# Designing a minibinder against a GCN5-related N-acetyltransferase

The target is a GCN5-related N-acetyltransferase from the Patescibacteria group.

Target sequence: MKKVNQKILMRTPRMSDLESSLRMINSLVEEKAMLTVQKKLTLKEEKEYLEKIIKDRNSIHLFLIIDKEVMGSARVNKNNGTKNHIGELGISLRKEARGKGLGEKLMKEVISKAIKKFKLKIITLEVYSKNKIAQNLYKKMGFQKVGIIKKGIKYFDTYEDFVIMVKYIK

Starting binder sequence: SLKSDIRKLLVDATLAGNKKATKEVRKLLEEIYKYEAKYGNDPNKNPKLFQKFEKKYQKLAKKFAKDQAKEEAKKQQ

Modelled complex:
């Protein structure tokens, strides 16, 4: 675990994070951030999700914690079977934590831990085609675009294109 | 919104390593969370209390800005 200082942590989720984690995901839904969760979650739903990810041995999940507030979340989910060398990345930051280099640091940390634990050769991600800011960050992190799925995701009442990006690991 | 502004200040104070400002902003944020638990997101449910939060935020933001200006001036010397 890489620590920036005592009040800024990148660590695995804990059940004590529940209320702050719920505030984070629901603020992203409210701002209509470009993510797959599009409806606000209840406390019960977030509790069940948190319990699931804490026990999941096939993923690495890190929260960005700033003075007890969950301000970001990143995960790498390992695939199974003949694709078990491939991990799928998801990352999001609360609006208040953006533009400060924290997303890059969180992404580096979760990728590093996932490669070490799972011996990954490939990390993939999906991102809305119109989310150029995120795409530029992913390119900076060594991801390259490998395709577009037209109307690949339903976003509220519309269909949006999404881009598939890949990072190859030595 | 006031809540978003307070959270931004919390992030900035924490990143600056300003422990006193971080603690004071944390206390205000906790008061806002208590307000939300009782009244929801409606400032009009208790406008006197909400105005008190706004005034406290302005004081904290001003003090933090002064702290950061002092730190920046030291770096220029």
């Amino acid at each position: 675990m890489k620590k920036v200082n005592q009040k800024i942590l990148m660590r695995t989720p804990r059940m004590s994070d529940l209320e702050s984690s719920l505030r984070m995901i629901n603020s992203l839904v409210e701002e209509k951030a470009m993510l797959t969760v599009q409806k606000k979650l209840t406390l019960k739903e977030e509790k069940e999700y948190l319990e699931k990810i804490i026990k999941d041995r096939n993923s690495i999940h890190l929260f960005l914690i700033i003075d007890k507030e969950v301000m970001g979340s990143a995960r790498v989910n390992k695939n199974n079977g003949t694709k078990n060398h491939i991990g799928e990345l998801g990352i999001s930051l609360r609006k208040e934590a953006r533009g400060k280099g924290l997303g890059e640091k969180l992404m580096k940390e979760v990728i590093s831990k996932a490669i070490k634990k799972f011996k990954l050769k490939i990390i993939t991600l999906e991102v809305y085609s119109k989310n150029k800011i995120a795409q530029n960050l992913y390119k900076k992190m060594g991801f390259q675009k490998v395709g577009i799925i037209k109307k690949g995701i339903k976003y509220f009442d519309t269909y949006e294109d999404f881009v598939i990006m890949v990072k190859y690991i030595k | 919104s006031l809540k978003s502004d307070i959270r931004k200040l919390l992030v900035d104070a924490t990143l600056a390593g300003n422990k006193k400002a971080t603690k004071e902003v944390r206390k205000l944020l906790e008061e806002i969370y208590k307000y939300e638990a009782k009244y929801g997101n409606d400032p009009n449910k208790n406008p006197k209390l909400f105005q008190k939060f706004e005034k406290k935020y302005q004081k904290l933001a001003k003090k933090f800005a002064k702290d950061q200006a002092k730190e920046e001036a030291k770096k220029q010397q």

Every structure here is computed rather than measured, and each effect comes from comparing predictions of the interface.

## S4T and Y33F

What happens when the binder takes S4T in its first helix and Y33F in its second? The variant is predicted to bind more weakly than the starting design, which remains the running best. Originally, S4 hydrogen-bonds to the target's E96, while Y33 packs against and hydrogen-bonds to the target's R23 and E69. Threonine keeps a hydroxyl, but phenylalanine has none to offer. The variant has no reliable modelled pose, and the two effects cannot be separated.

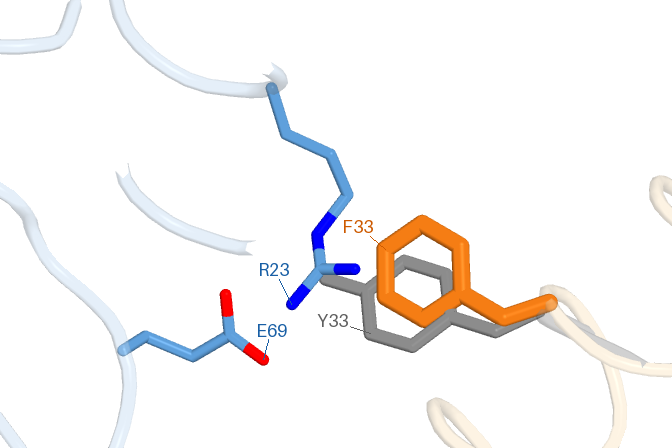
Y33F laid onto the starting pose near the target's R23 and E69, with the old side chain gray, the new one orange and target residues blue. Dashes in these pictures mark polar contacts in a single prediction; the text follows the consensus of the predictions, so the two can differ.

## D12T and R26Q

Suppose two charged binder residues become neutral through D12T and R26Q? Predicted binding is worse, and neither is kept. D12, in the first helix, forms a salt bridge with the target's K100. R26, in the second, forms salt bridges with the target's D67 and E69 and hydrogen-bonds to the D67 backbone. Losing this charge pairing is a plausible cause, though the variant's placement is too uncertain to tell.

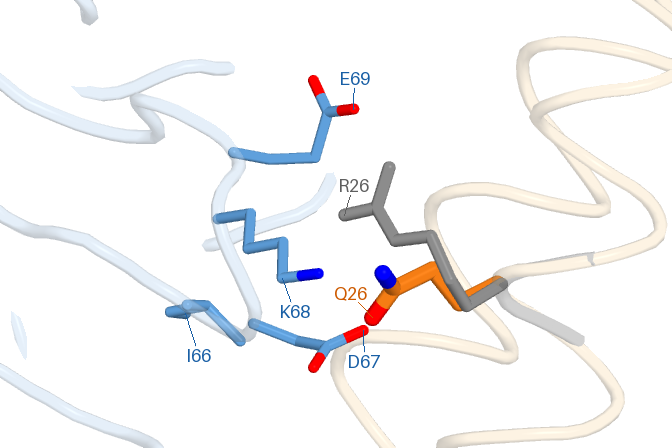
R26Q laid onto the starting pose beside the target's I66, D67, K68 and E69.

## D12Q and L15Y

How does the first helix respond to D12Q with L15Y? This pair is also predicted to bind worse than the running best. Glutamine cannot reproduce D12's salt bridge, and tyrosine puts a bulky ring where L15 rests against the target's I8 and K100. Either could matter, and no dependable pose emerges to distinguish them.

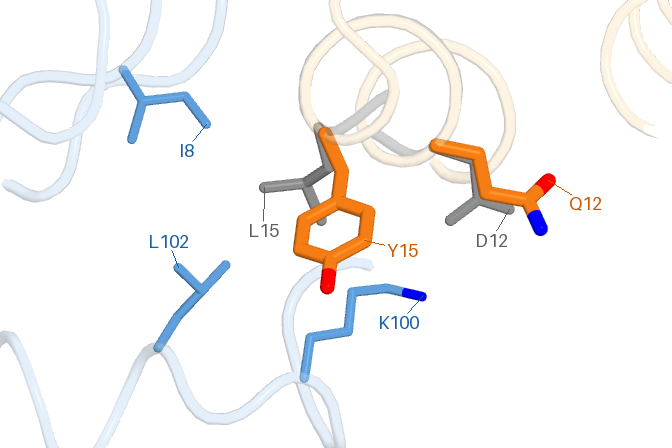
L15Y and D12Q laid onto the starting pose near the target's I8, K100 and L102.

## K3E

What does K3E, a charge reversal near the binder's N-terminus, do? Weaker binding is predicted, so lysine stays. K3 has no steady contact with the target, and the variant cannot be placed with confidence. The contacts do not explain this result.

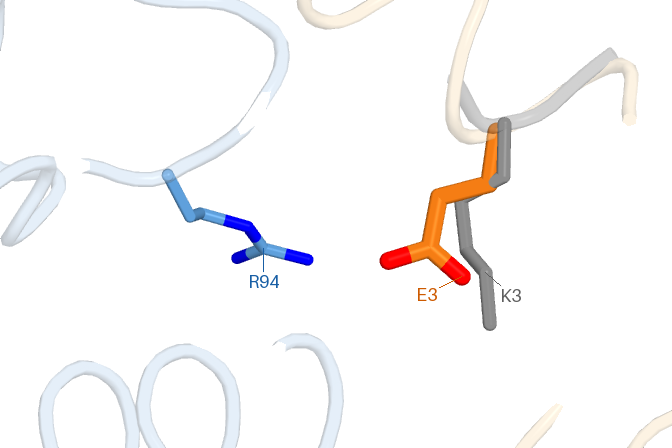
K3E laid onto the starting pose near the target's R94.

## L15S and L29K

What if two binder leucines turn polar, with L15S and L29K? The variant is predicted to bind more weakly and is set aside. Serine offers little of the nonpolar surface that L15 presents to the target's I8 and K100. L29, in the second helix, lies against the target's E69, where lysine might pair with the acid, but without a trustworthy pose such pairing remains conjecture.

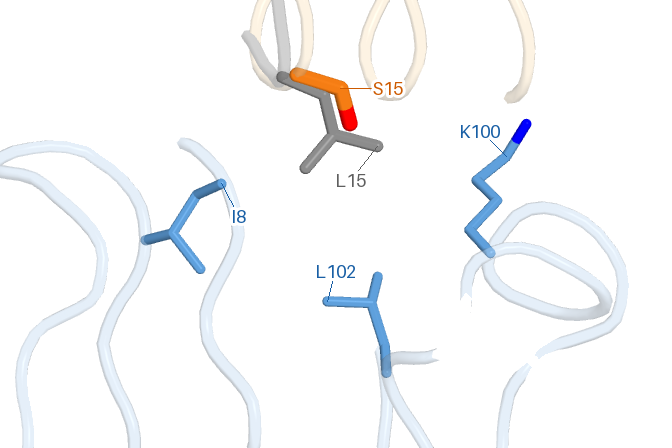
L15S laid onto the starting pose beside the target's I8, K100 and L102.

## V11A and T14I

What comes of moving bulk along the first helix with V11A and T14I? The prediction is worse binding, leaving the running best unchanged. V11 touches the target's I66, M71, E96 and K100, while T14 meets its K7, I8 and I66. Alanine might leave a gap and isoleucine might crowd its neighbors, but the variant's position is unresolved.

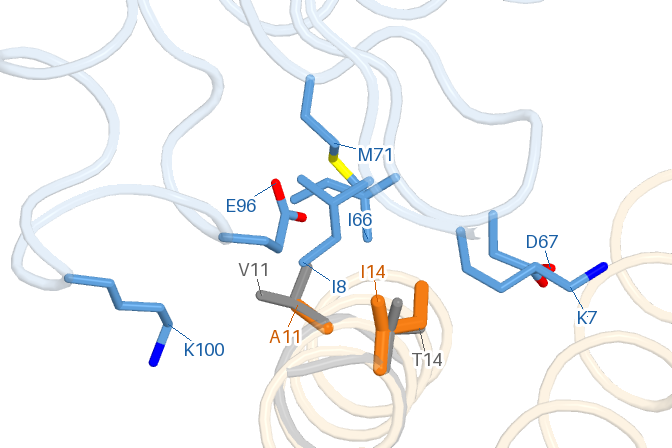
T14I and V11A laid onto the starting pose among the target's K7, I8, I66, D67, M71, E96 and K100.

## K19E

What about a charge reversal in the second helix, K19E? It is predicted to bind more weakly and is dropped. The binder's K19 makes no consistent contact in the starting design, and the variant yields no convincing pose, so the cause is unclear.

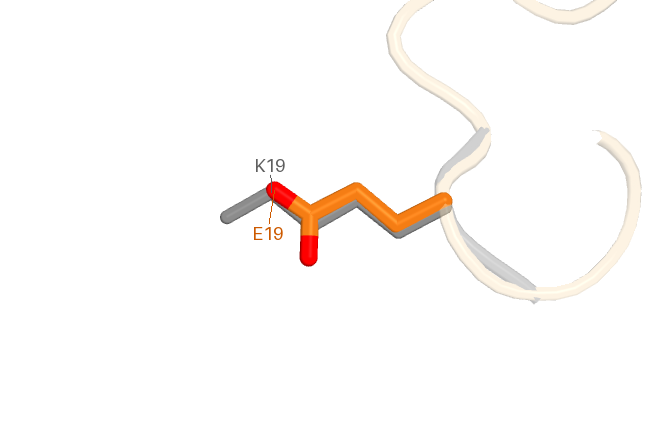
K19E laid onto the starting pose, with no target residue close enough to be drawn.

## R7L

How does the binder fare with R7L in its first helix? It is predicted to bind far more tightly and becomes the running best. R7 lies against the target's M71, R94 and E96, bringing its positive charge close to that of R94. L7 instead packs against the target's E69 and E96, whose side chains have nonpolar stems.

Relief of repulsion is the likely explanation. The gain comes even though the binder's V11 loses touch with the target's M71, and its K3, also positive, now sits near R94.

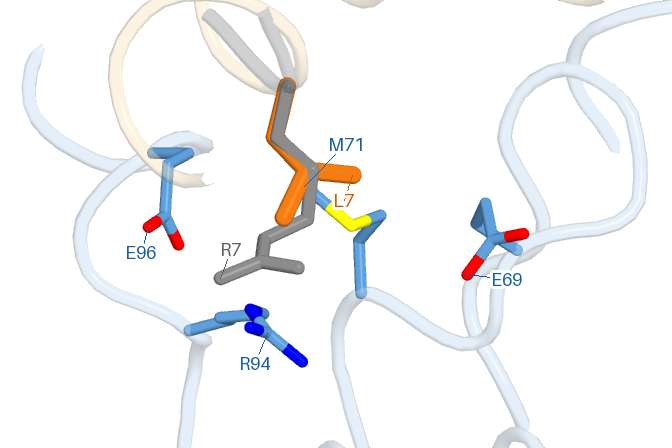
R7L with the target's E69, M71, R94 and E96.

## L7Y

What does an aromatic ring do at the same position, with L7Y? Predicted binding is about the same, so leucine stays. Y7 keeps the contacts with the target's E69 and E96 and reaches M71 and R94, while the binder's V11 regains M71. Extra contacts need not mean a better design. Since both neutral residues do similarly well, removing arginine's charge probably matters more than the shape of its replacement.

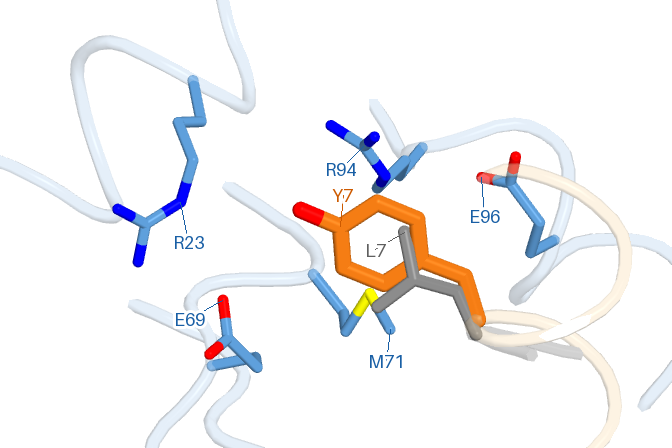
L7Y with the target's R23, E69, M71, R94 and E96.

## D12Y

And if the binder takes D12Y alone? This variant is predicted to bind worse than the running best and is not kept. The salt bridge to the target's K100 disappears, and Y12 finds no lasting contact. The binder's L7 picks up the target's M71, apparently too little to compensate. This single substitution suggests that the charge pair is useful.

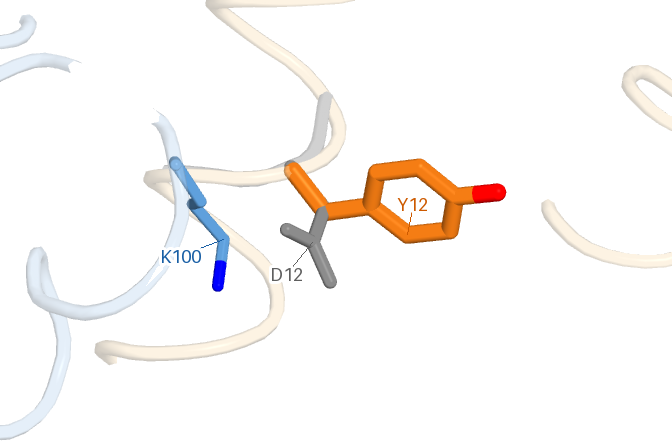
D12Y beside the target's K100.

## T14A and T22V

What follows when the binder trades two threonines through T14A and T22V? Tighter binding is predicted, and both join L7 in the running best. T14 touches the target's K7, I8 and I66, whereas A14 keeps I8 and makes a backbone hydrogen bond to the target's N5. In the second helix, V22 retains threonine's contact with the target's D67 and adds K7. The binder's V11 also gains the target's A97, and its K19 gains Q6.

A smaller residue at 14 and a nonpolar one at 22 may let the surfaces settle together, but neither substitution can be credited alone.

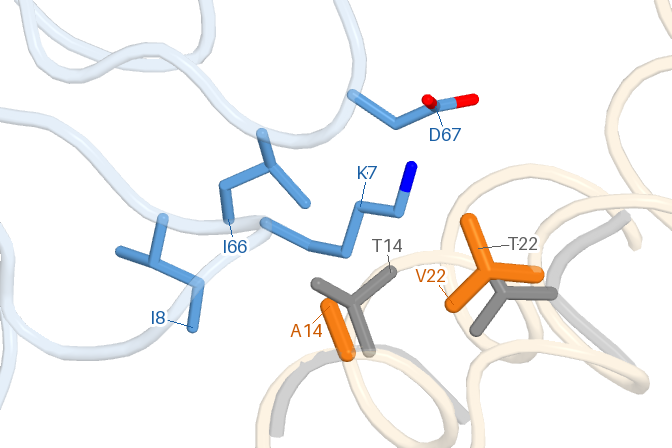
T14A and T22V with the target's K7, I8, I66 and D67.

## S4R

How does S4R play out in the first helix? The variant is predicted to bind more weakly, so serine remains. S4 touches and hydrogen-bonds to the target's E96. Arginine might seem a natural partner for that acid, but R4 only packs against it and the target's K95, placing like charges together. The lost hydrogen bond and added repulsion probably both contribute.

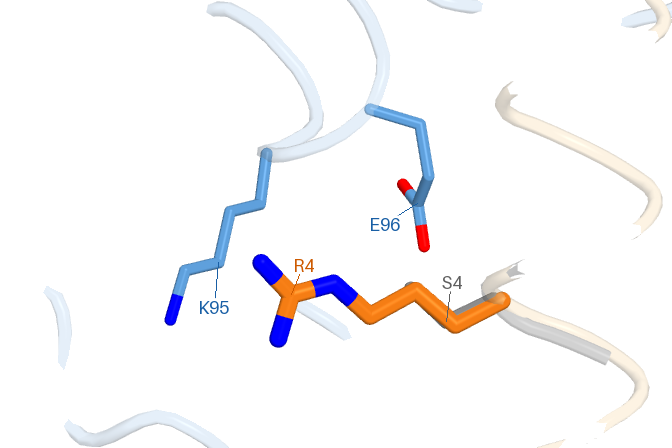
R4, introduced by S4R, beside the target's K95 and E96.

## Y33F

What does Y33F do by itself? Predicted binding is worse, and tyrosine is retained. The ring still rests against the target's R23 and E69, but hydrogen bonds to both vanish. The binder's R26 and L29 also stop packing on E69, and L10 leaves the target's D67, although L7 gains R94. The hydroxyl seems to help organize this polar patch.

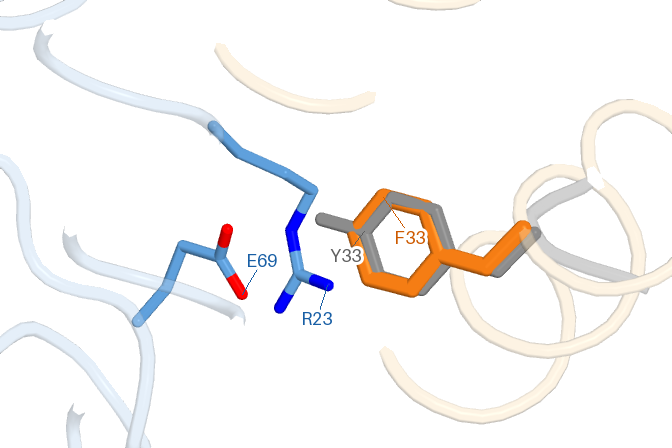
Y33F with the target's R23 and E69.

## L10F

What is the effect of enlarging a first-helix side chain with L10F? The variant is predicted to bind far more weakly and is discarded. L10 lies against the target's D67 and E69, and F10 adds I66. The binder's L7 and A14 gain contacts too. Its R26, however, loses the salt bridge to D67 and the packing on E69, and ends up near the target's positive R23. The ring appears to disturb a neighboring charge network worth more than the added packing.

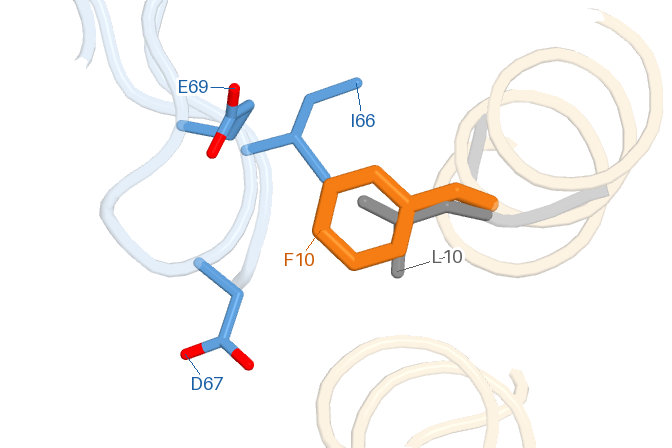
L10F among the target's I66, D67 and E69.

## D12P

What happens with proline in the first helix, through D12P? Far worse binding is predicted, and aspartate stays. P12 only grazes the target's K100, with no salt bridge. Contacts shift along the helix: the binder's S4 stops packing on the target's E96, while L7 gains R94 and L10 gains I66. Tyrosine also removes the bridge, so the larger penalty here may reflect proline's tendency to distort helices.

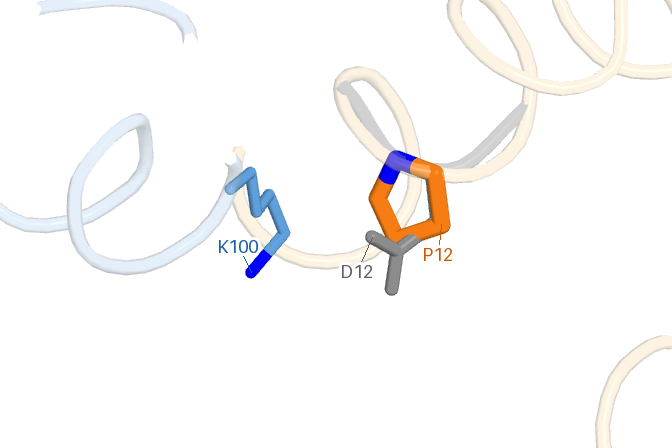
D12P beside the target's K100.

## What this target wants from a binder

The best design overall carries R7L, T14A and T22V. It has a confidently modelled interface and is predicted to bind far more tightly than the starting design.

Final binder sequence: SLKSDILKLLVDAALAGNKKAVKEVRKLLEEIYKYEAKYGNDPNKNPKLFQKFEKKYQKLAKKFAKDQAKEEAKKQQ

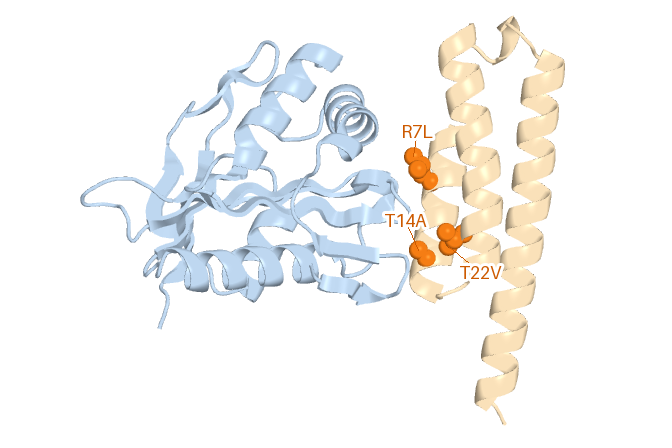
The final complex, with the target pale blue, the binder pale orange and side chains that differ from the start shown as orange spheres.

On the binder's first helix, the predictions favor a neutral residue at 7, either leucine or tyrosine, near the target's R94. They favor serine at 4 to hydrogen-bond with the target's E96, leucine at 10, and aspartate at 12 to pair with its K100. The binder's V11 and L15 supply nonpolar packing around the target's I66 and I8, though neither is varied alone. Alanine at 14 and valine at 22 are favored as a pair.

On the second helix, the modelled interface rests on R26 pairing with the target's D67 and E69, supported by L29, and on Y33's hydroxyl bonding to the target's R23 and E69.

The predictions argue against arginine at binder positions 4 and 7, phenylalanine at 10 or 33, and tyrosine or especially proline at 12. Glutamate at 3 or 19 is also disfavored in the starting design, for reasons the contacts leave open.